The target is a SigE family RNA polymerase sigma factor from Propionibacteriaceae, or possibly one domain of it.

Target sequence: MSTTTDAEFTEFVDADHSYLSRAAYLMVGDRSVAEDLLQEALVRTYRNWRRVQPGMARAYCRRTMLNLTTDRWRRKRFEAPNLTDPDAHTASRSAADYAGVEDRDDIARQLALLNPRERAIVVMRFYSDLSEADVAAELGLPLGTVKSTCHRALQRLRSAAEPTTTGA

Starting binder sequence: SARERLFKKISKYLKKNGYDGVTVDEVAKAYEKLTRVSPEALMYLRIIESQIAQSDDDDDEEINIMIKNFFVNSPDGDDFMEALKDLQ

Co-folded model of the target and the binder:
């Protein structure tokens, strides 16, 4: 590995860390797990740096994170345990309380209610601006499967976003 | 609120791109009209709103890029402009 490769990678991280950190959070719904996910994806991006076309490192790293969260054997490592752990939820709520009310309404927490495939499709479509066809190609899924999965995920999230007072 | 900041950023984007007569209130009305009938547009705009809520910087370049991409690179942007047109 040349020092030029190290300098290029460092420049990429400096430029794109904020974007990738935000994407990781949307993928897992937990800030600590998102940090672990991003670190693993950055290590893998560095190891494959020669394959990464100039200007494509952001997309490559984002795809690496999505694959890590949708892969059957790796996704448990990056699941948000605090969704079922009252102590972890309390810690997360404490952080949200300091940041204000917006964390409760944050779509990332609602995305955590989706299964990993649904979440990956939504993040790729709407944070990453990929078409349904591009998502299908990247995930190796039929286009109709991506369309139906996306539709189902959006309906579930729309229902979850309804005010709780509608029952009254 | 992050929702109001979203509307202001969209209004600012549209003014910079040749739509000088678009008010924040008209943006809000177009948002309501579009998101009522389009779950895709709702999701897209809510993700941008989430990024706004997490940002302390009014001129966050990543958010400005997300707004540009909504209007330039998605059919939801065309639908938003259609909703604005119907209000005017």
């Amino acid at each position: 590995m040349s020092t030029t490769t190290d300098a290029e990678f460092t420049e990429f991280v400096d430029a794109d860390h904020s974007y990738l950190s935000r994407a990781a959070y949307l993928m897992v719904g937990d800030r600590s797990v998102a940090e672990d996910l991003l670190q693993e994806a950055l290590v893998r991006t560095y190891r494959n740096w020669r394959r990464v076309q100039p200007g494509m490192a952001r997309a490559y790293c984002r795809r690496t994170m999505l694959n890590l969260t949708t892969d059957r054997w790796r996704r448990k490592r990056f699941e948000a345990p605090n969704l079922t752990d009252p102590d972890a939820h309390t810690a997360s709520r404490s952080a949200a309380d300091y940041a204000g009310v917006e964390d409760r309404d944050d779509i990332a927490r609602q995305l955590a209610l989706l299964n990993p495939r649904e979440r990956a499709i939504v993040v790729m479509r709407f944070y990453s601006d990929l078409s349904e066809a591009d998502v299908a190609a990247e995930l190796g899924l039929p286009l109709g499967t991506v369309k139906s999965t996306c539709h189902r995920a959006l309906q579930r999230l729309r229902s979850a976003a309804e005010p709780t007072t509608t029952g009254a | 609120s992050a929702r109001e900041r979203l509307f202001k950023k969209i209004s600012k984007y549209l003014k910079k791109n040749g739509y000088d007569g678009v008010t924040v209130d008209e943006v809000a009305k177009a948002y309501e009209k579009l998101t009522r009938v389009s779950p895709e547009a709702l999701m897209y705009l809510r993700i941008i709103e989430s990024q706004i809520a997490q940002s302390d910087d009014d001129d966050d370049e990543e958010i400005n890029i997300m707004i540009k991409n909504f209007f330039v690179n998605s059919p939801d942007g065309d639908d938003f402009m259609e909703a604005l047109k119907d209000l005017q």

All structures and binding effects described here were predicted by computation, and none was measured.

## Candidate 1: R46G

R46G, in binder helix 3, was disfavored by the calculation. Arg46 had hydrogen-bonded to the target's Gln110 and Asp105 backbone while packing against Ile107. With glycine, the binder could not be placed reliably on the target. Losing the side chain may have removed an anchor, and glycine also tends to weaken helices. The starting design was kept.

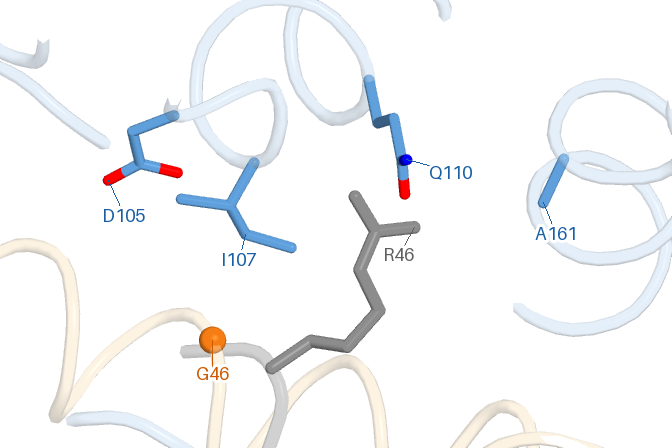
R46G near target Asp105, Ile107 and Gln110, with the old side chain gray, the new one orange and target residues blue. Here and below, any dashes link polar atoms that lie close in one sampled model; a bond that most other predictions lack is treated as absent in the text.

## Candidate 2: L42W

The calculation strongly favored L42W, also in helix 3. Leu42 had made no consistent contact, whereas tryptophan lay against target Leu157, Arg158 and Ala161. Its broad ring system probably reached a surface that leucine could not cover. Farther along the binder helix, Ile47 and Ser50 gained contacts with target Ile107. This became the best design so far.

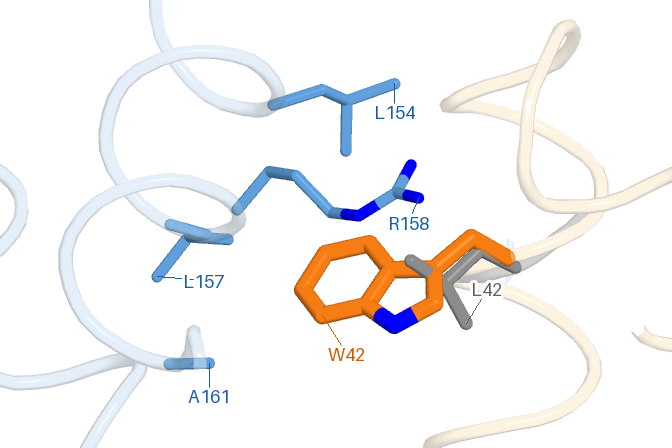
L42W with target Leu154, Leu157, Arg158 and Ala161.

## Candidate 3: Y44H

Y44H was favored over the best design so far and was carried forward with Trp42. Histidine, like tyrosine at this helix 3 position, packed against target Phe126 and hydrogen-bonded to Asp129. Both side chains combine a flat ring with a polar group, and the unchanged contacts did not explain the gain.

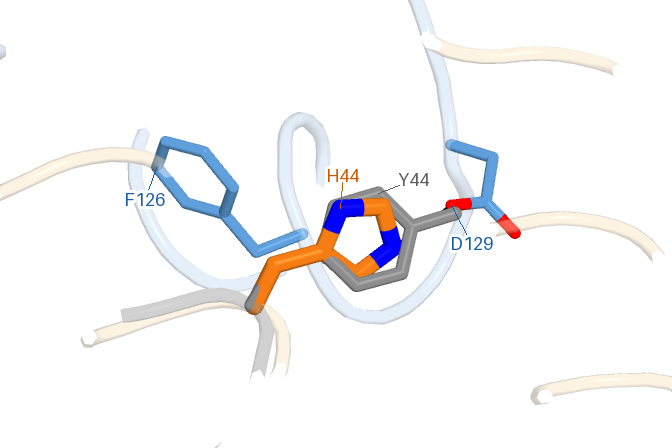
Y44H with target Phe126 and Asp129.

## Candidate 4: M43T

The calculation disfavored M43T. From helix 3, Met43 had reached a hydrophobic patch formed by target Ile107, Val122, Phe126, Leu154 and Leu157. The shorter threonine retained only Phe126 and Leu154, and binder Ser50 shifted from Asp105 and Ile107 to Asp106. Reduced nonpolar coverage may have been costly in this particular design. Methionine stayed.

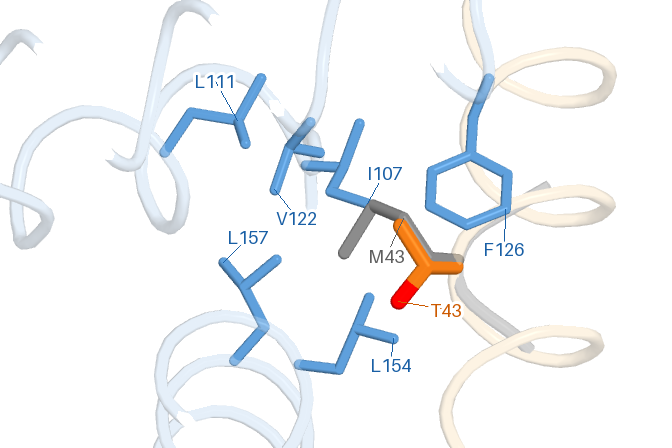
M43T among target Ile107, Val122, Phe126, Leu154 and Leu157.

## Candidate 5: S50E

S50E, in helix 3, was strongly disfavored and was discarded. Ser50 had hydrogen-bonded to target Arg22 and the backbone of Asp105 and Ile107. Glutamate still touched Ile107 but lost those bonds and brought a negative charge close to Asp106. Binder Ile47 also lost contact with Ile107. Repulsion from the target's acidic loop was a likely contributor.

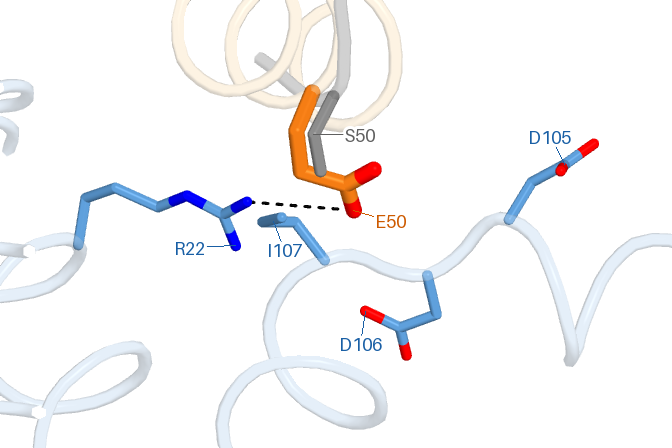
S50E with target Arg22, Asp105, Asp106 and Ile107.

## Candidate 6: E62M

The calculation was indifferent to E62M, in binder helix 4. In the best design so far, Glu62 only grazed target Ser18, Tyr19 and Tyr127. Methionine settled against Ser18 and Tyr19, but this extra packing brought no clear predicted advantage, so glutamate remained.

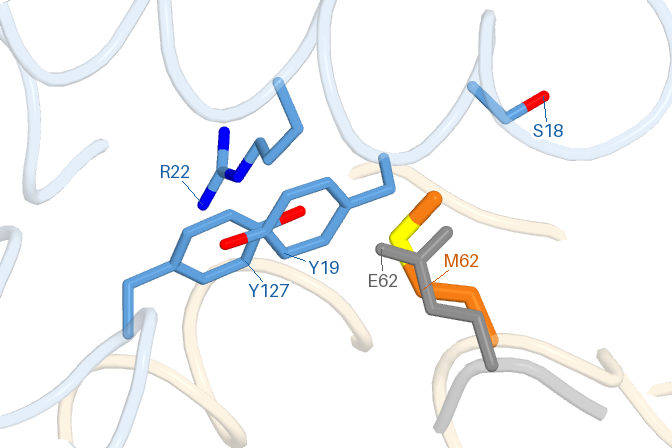
E62M with target Ser18, Tyr19 and Tyr127.

## Candidate 7: E40I

E40I, in helix 3, was disfavored by the calculation and was dropped. Glu40 had rested against target Phe126 and Leu154, neighbors that might seem to invite a nonpolar residue. However, the binder adopted a different pose, with Ile40 against Arg22 and Leu26. The result therefore reflected a rearranged interface and said little about how isoleucine would fit the original site.

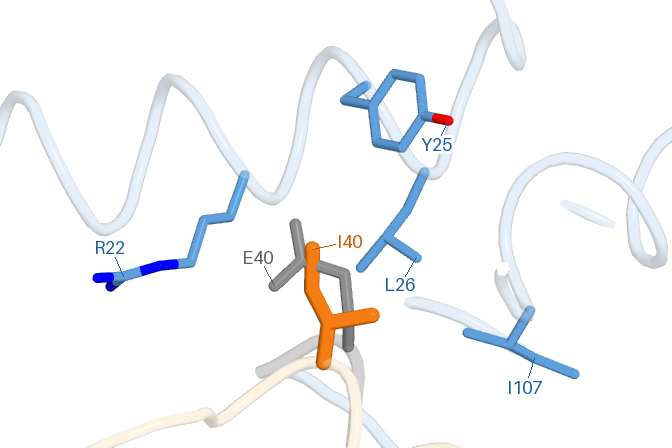
E40I with target Arg22, Tyr25, Leu26 and Ile107, the old binder laid onto the new pose.

## Candidate 8: Q51V

The calculation favored Q51V, in helix 3. Gln51 had touched and hydrogen-bonded to target Arg22. Valine gave up the bond but packed against both Arg22 and Tyr127. Elsewhere, binder Asp60 formed a salt bridge with Arg22, Trp42 replaced Ile47 against Ile107, and Ser50 switched a hydrogen bond from Arg22 to Asp106.

A compact nonpolar side chain may have suited the tyrosine ring and the arginine's hydrocarbon stem while leaving its charged tip available to an acidic partner. Val51 joined Trp42 and His44 in the best design so far.

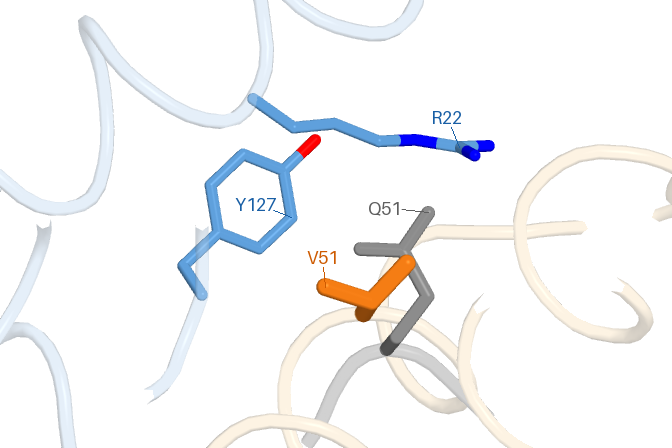
Q51V with target Arg22 and Tyr127.

## Candidate 9: E62R

With E62R came a large predicted setback: the calculation strongly disfavored it. In the Val51 design, binder Glu62 had hydrogen-bonded to target Ser18 and Tyr127, packed against Tyr19 and Arg22, and formed a salt bridge with Arg22. Arginine kept only the Ser18 bond, and binder Asp60 lost its own salt bridge. A positive charge near Arg22 probably disrupted this region. The mutation was rejected.

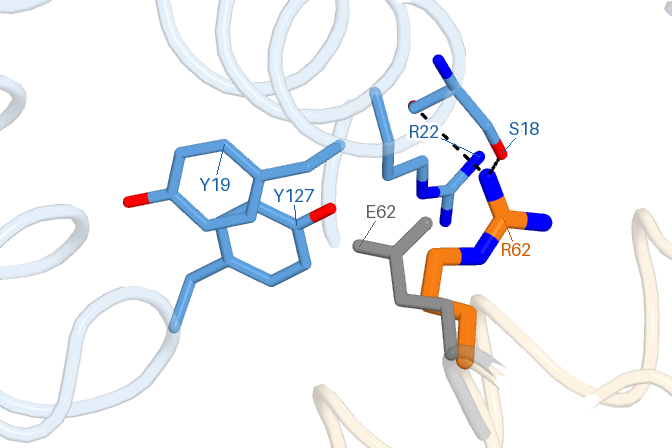
E62R with target Ser18, Tyr19, Arg22 and Tyr127.

## Candidate 10: E62D

E62D was neither favored nor disfavored, and it was not adopted. The shorter aspartate preserved the salt bridge with target Arg22 but lost glutamate's hydrogen bonds and packing, while binder Glu40 lost contact with Leu154. Those interactions apparently contributed little on balance.

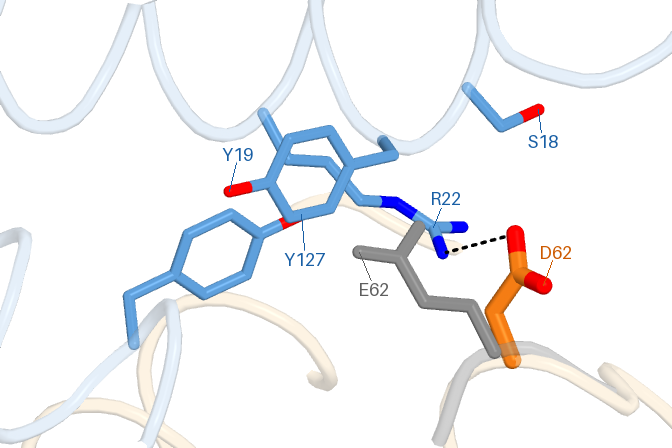
E62D with target Ser18, Tyr19, Arg22 and Tyr127.

## Candidate 11: M43T

Repeated in the design containing Val51, M43T was essentially neutral in the calculation. Threonine again touched only target Phe126 and Leu154, giving up Ile107, Leu111, Val122 and Leu157. Binder His44 lost its bond to Asp129, while Ile47 gained contact with Ile107, perhaps partly compensating. Met43 was retained, but the contrast with candidate 4 suggested that its value depended on the surrounding residues.

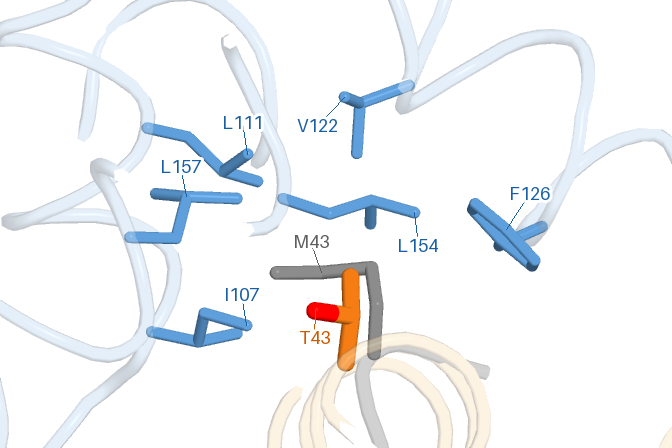
M43T among target Ile107, Leu111, Val122, Phe126, Leu154 and Leu157.

## Candidate 12: E62I

The calculation showed no clear preference between E62I and the best design so far, which was kept. Isoleucine packed against target Ser18, Tyr19 and Arg22 without glutamate's salt bridge or hydrogen bonds, and binder Ile47 gained contact with Leu111. A negative charge thus appeared dispensable at position 62, suggesting that arginine's penalty arose from more than the loss of glutamate.

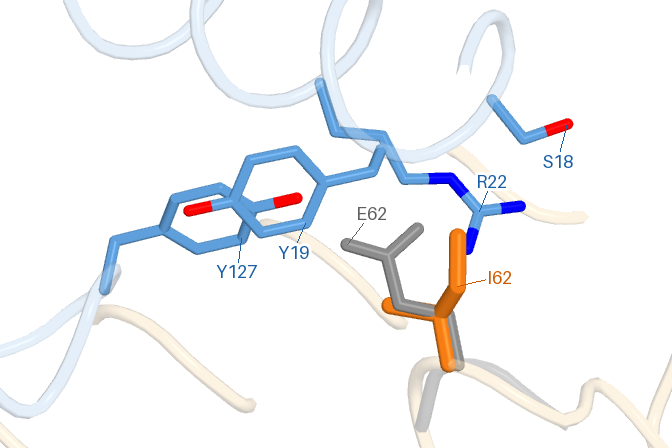
E62I with target Ser18, Tyr19, Arg22 and Tyr127.

## Candidate 13: E40D

E40D left the predicted binding about level and was not carried forward. Aspartate maintained contact with target Phe126, lost Leu154 and formed a salt bridge with Arg125. The new charge pair may simply have offset the lost packing.

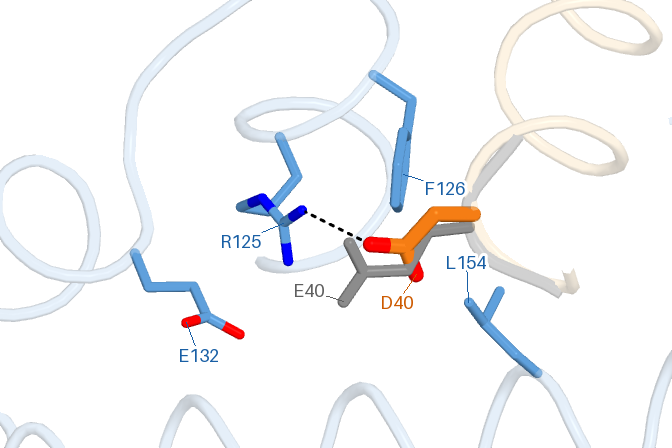
E40D with target Arg125, Phe126 and Leu154.

## Candidate 14: W42Y

W42Y was disfavored by the calculation. Binder Trp42 had packed against target Ile107, Leu157 and Arg158, whereas tyrosine only brushed Ile107, Gln110, Arg158 and Ala161. Binder Pro39 gained contact with Arg158, evidently without making up the difference. Aromatic character alone seemed insufficient, and the larger tryptophan stayed.

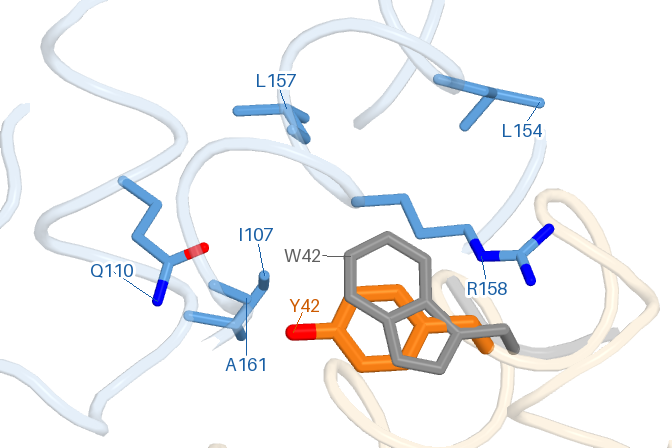
W42Y with target Ile107, Gln110, Leu157, Arg158 and Ala161.

## Candidate 15: S50D

The calculation disfavored S50D, so serine was retained. Binder Ser50 had hydrogen-bonded to target Asp106. Aspartate packed against Ile107 and bonded to its backbone, but placed a like charge beside Asp106. Binder Trp42 also lost contact with Ile107, and Arg46 and Glu62 lost their respective bonds to Asp105 and Ser18. Both acidic replacements had now fared worse than serine, supporting charge repulsion as an explanation.

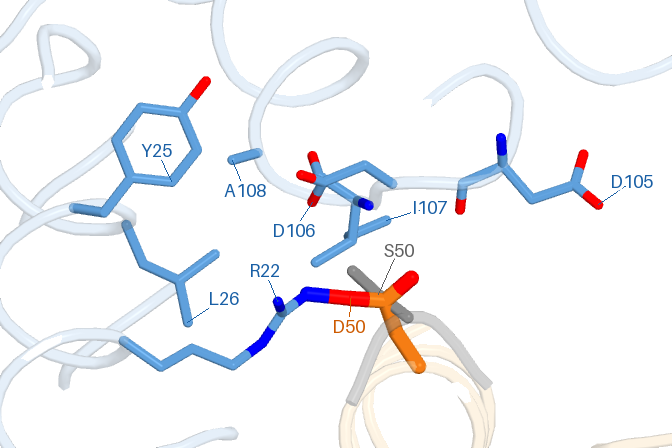
S50D with target Asp105, Asp106 and Ile107.

## Candidate 16: I47L

Though chemically conservative, I47L in helix 3 was disfavored and was set aside. Leucine preserved isoleucine's packing against target Phe126 and Tyr127 and added Leu26, while binder Glu62 stopped packing against Arg22. These contacts offered no clear explanation, although the different branching may have altered the fit against the aromatic rings.

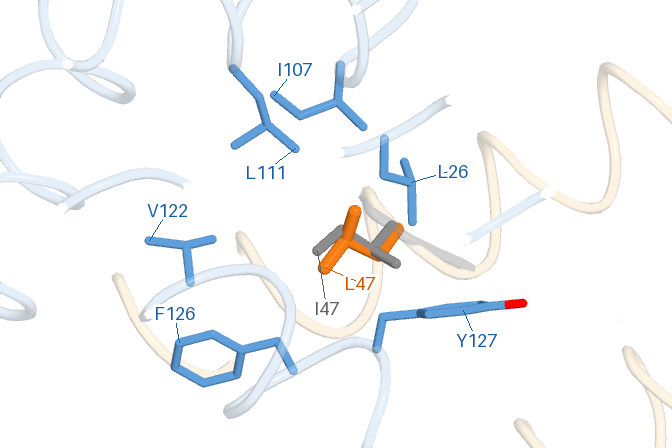
I47L with target Leu26, Phe126 and Tyr127.

## Candidate 17: W42L

Restoring the starting residue through W42L was disfavored by the calculation. Tryptophan's packing against target Ile107, Leu157 and Arg158 disappeared, and leucine again found no lasting partner. Binder Ile47 gained contact with Leu26, but the Arg36 backbone lost its hydrogen bond to Arg158, as did Glu62 to Ser18. The reversal supported the earlier inference that this site needed tryptophan's reach, and Trp42 was kept.

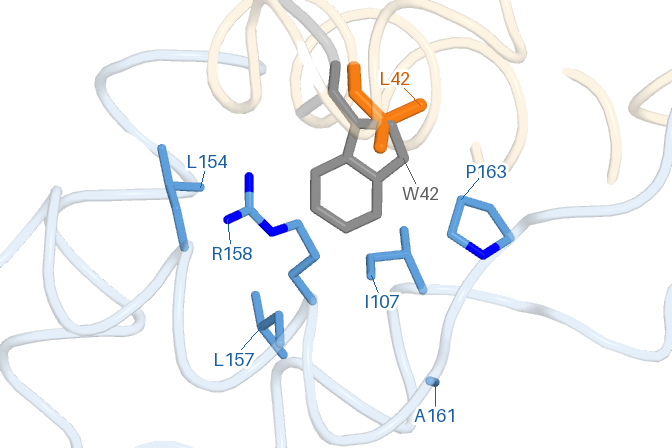
W42L with target Ile107, Leu157 and Arg158.

## The resulting design

The best design overall was candidate 8, carrying L42W, Y44H and Q51V. It was strongly favored over the starting design, and its interface was predicted with confidence.

Final binder sequence: SARERLFKKISKYLKKNGYDGVTVDEVAKAYEKLTRVSPEAWMHLRIIESVIAQSDDDDDEEINIMIKNFFVNSPDGDDFMEALKDLQ

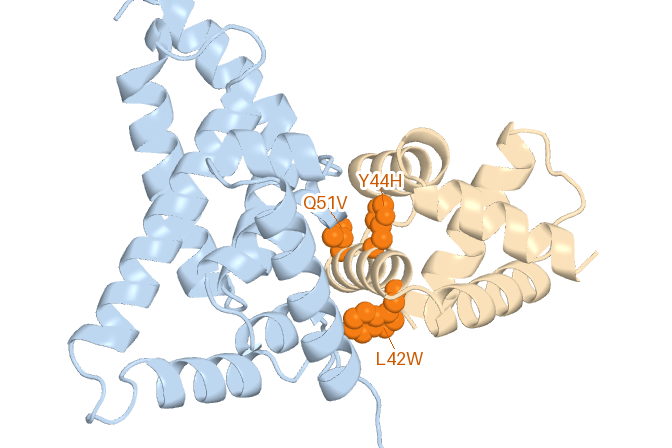
The whole final complex, with the target pale blue, the binder pale orange and side chains that differ from the start as orange spheres.

## What the predictions favored

Binder helix 3 carried most of the modelled interface. The predictions favored tryptophan at position 42, large enough to reach target Ile107, Leu157 and Arg158. They preferred isoleucine at 47 against Phe126 and Tyr127, and a compact valine at 51 against Arg22 and Tyr127. Methionine at 43 covered the hydrophobic patch, although threonine matched it in one setting.

Among the polar positions, the predictions favored histidine at 44 beside target Phe126 and Asp129, arginine at 46 by Asp105 and Ile107, and a small, uncharged serine at 50 beside Asp106. Position 40 accepted either acidic residue, and position 62 in helix 4 tolerated acidic or nonpolar side chains.

The changes to avoid, by these predictions, were a negative charge at 50, a positive charge at 62 near target Arg22, glycine at 46, isoleucine at 40, leucine at 47 and smaller replacements for Trp42.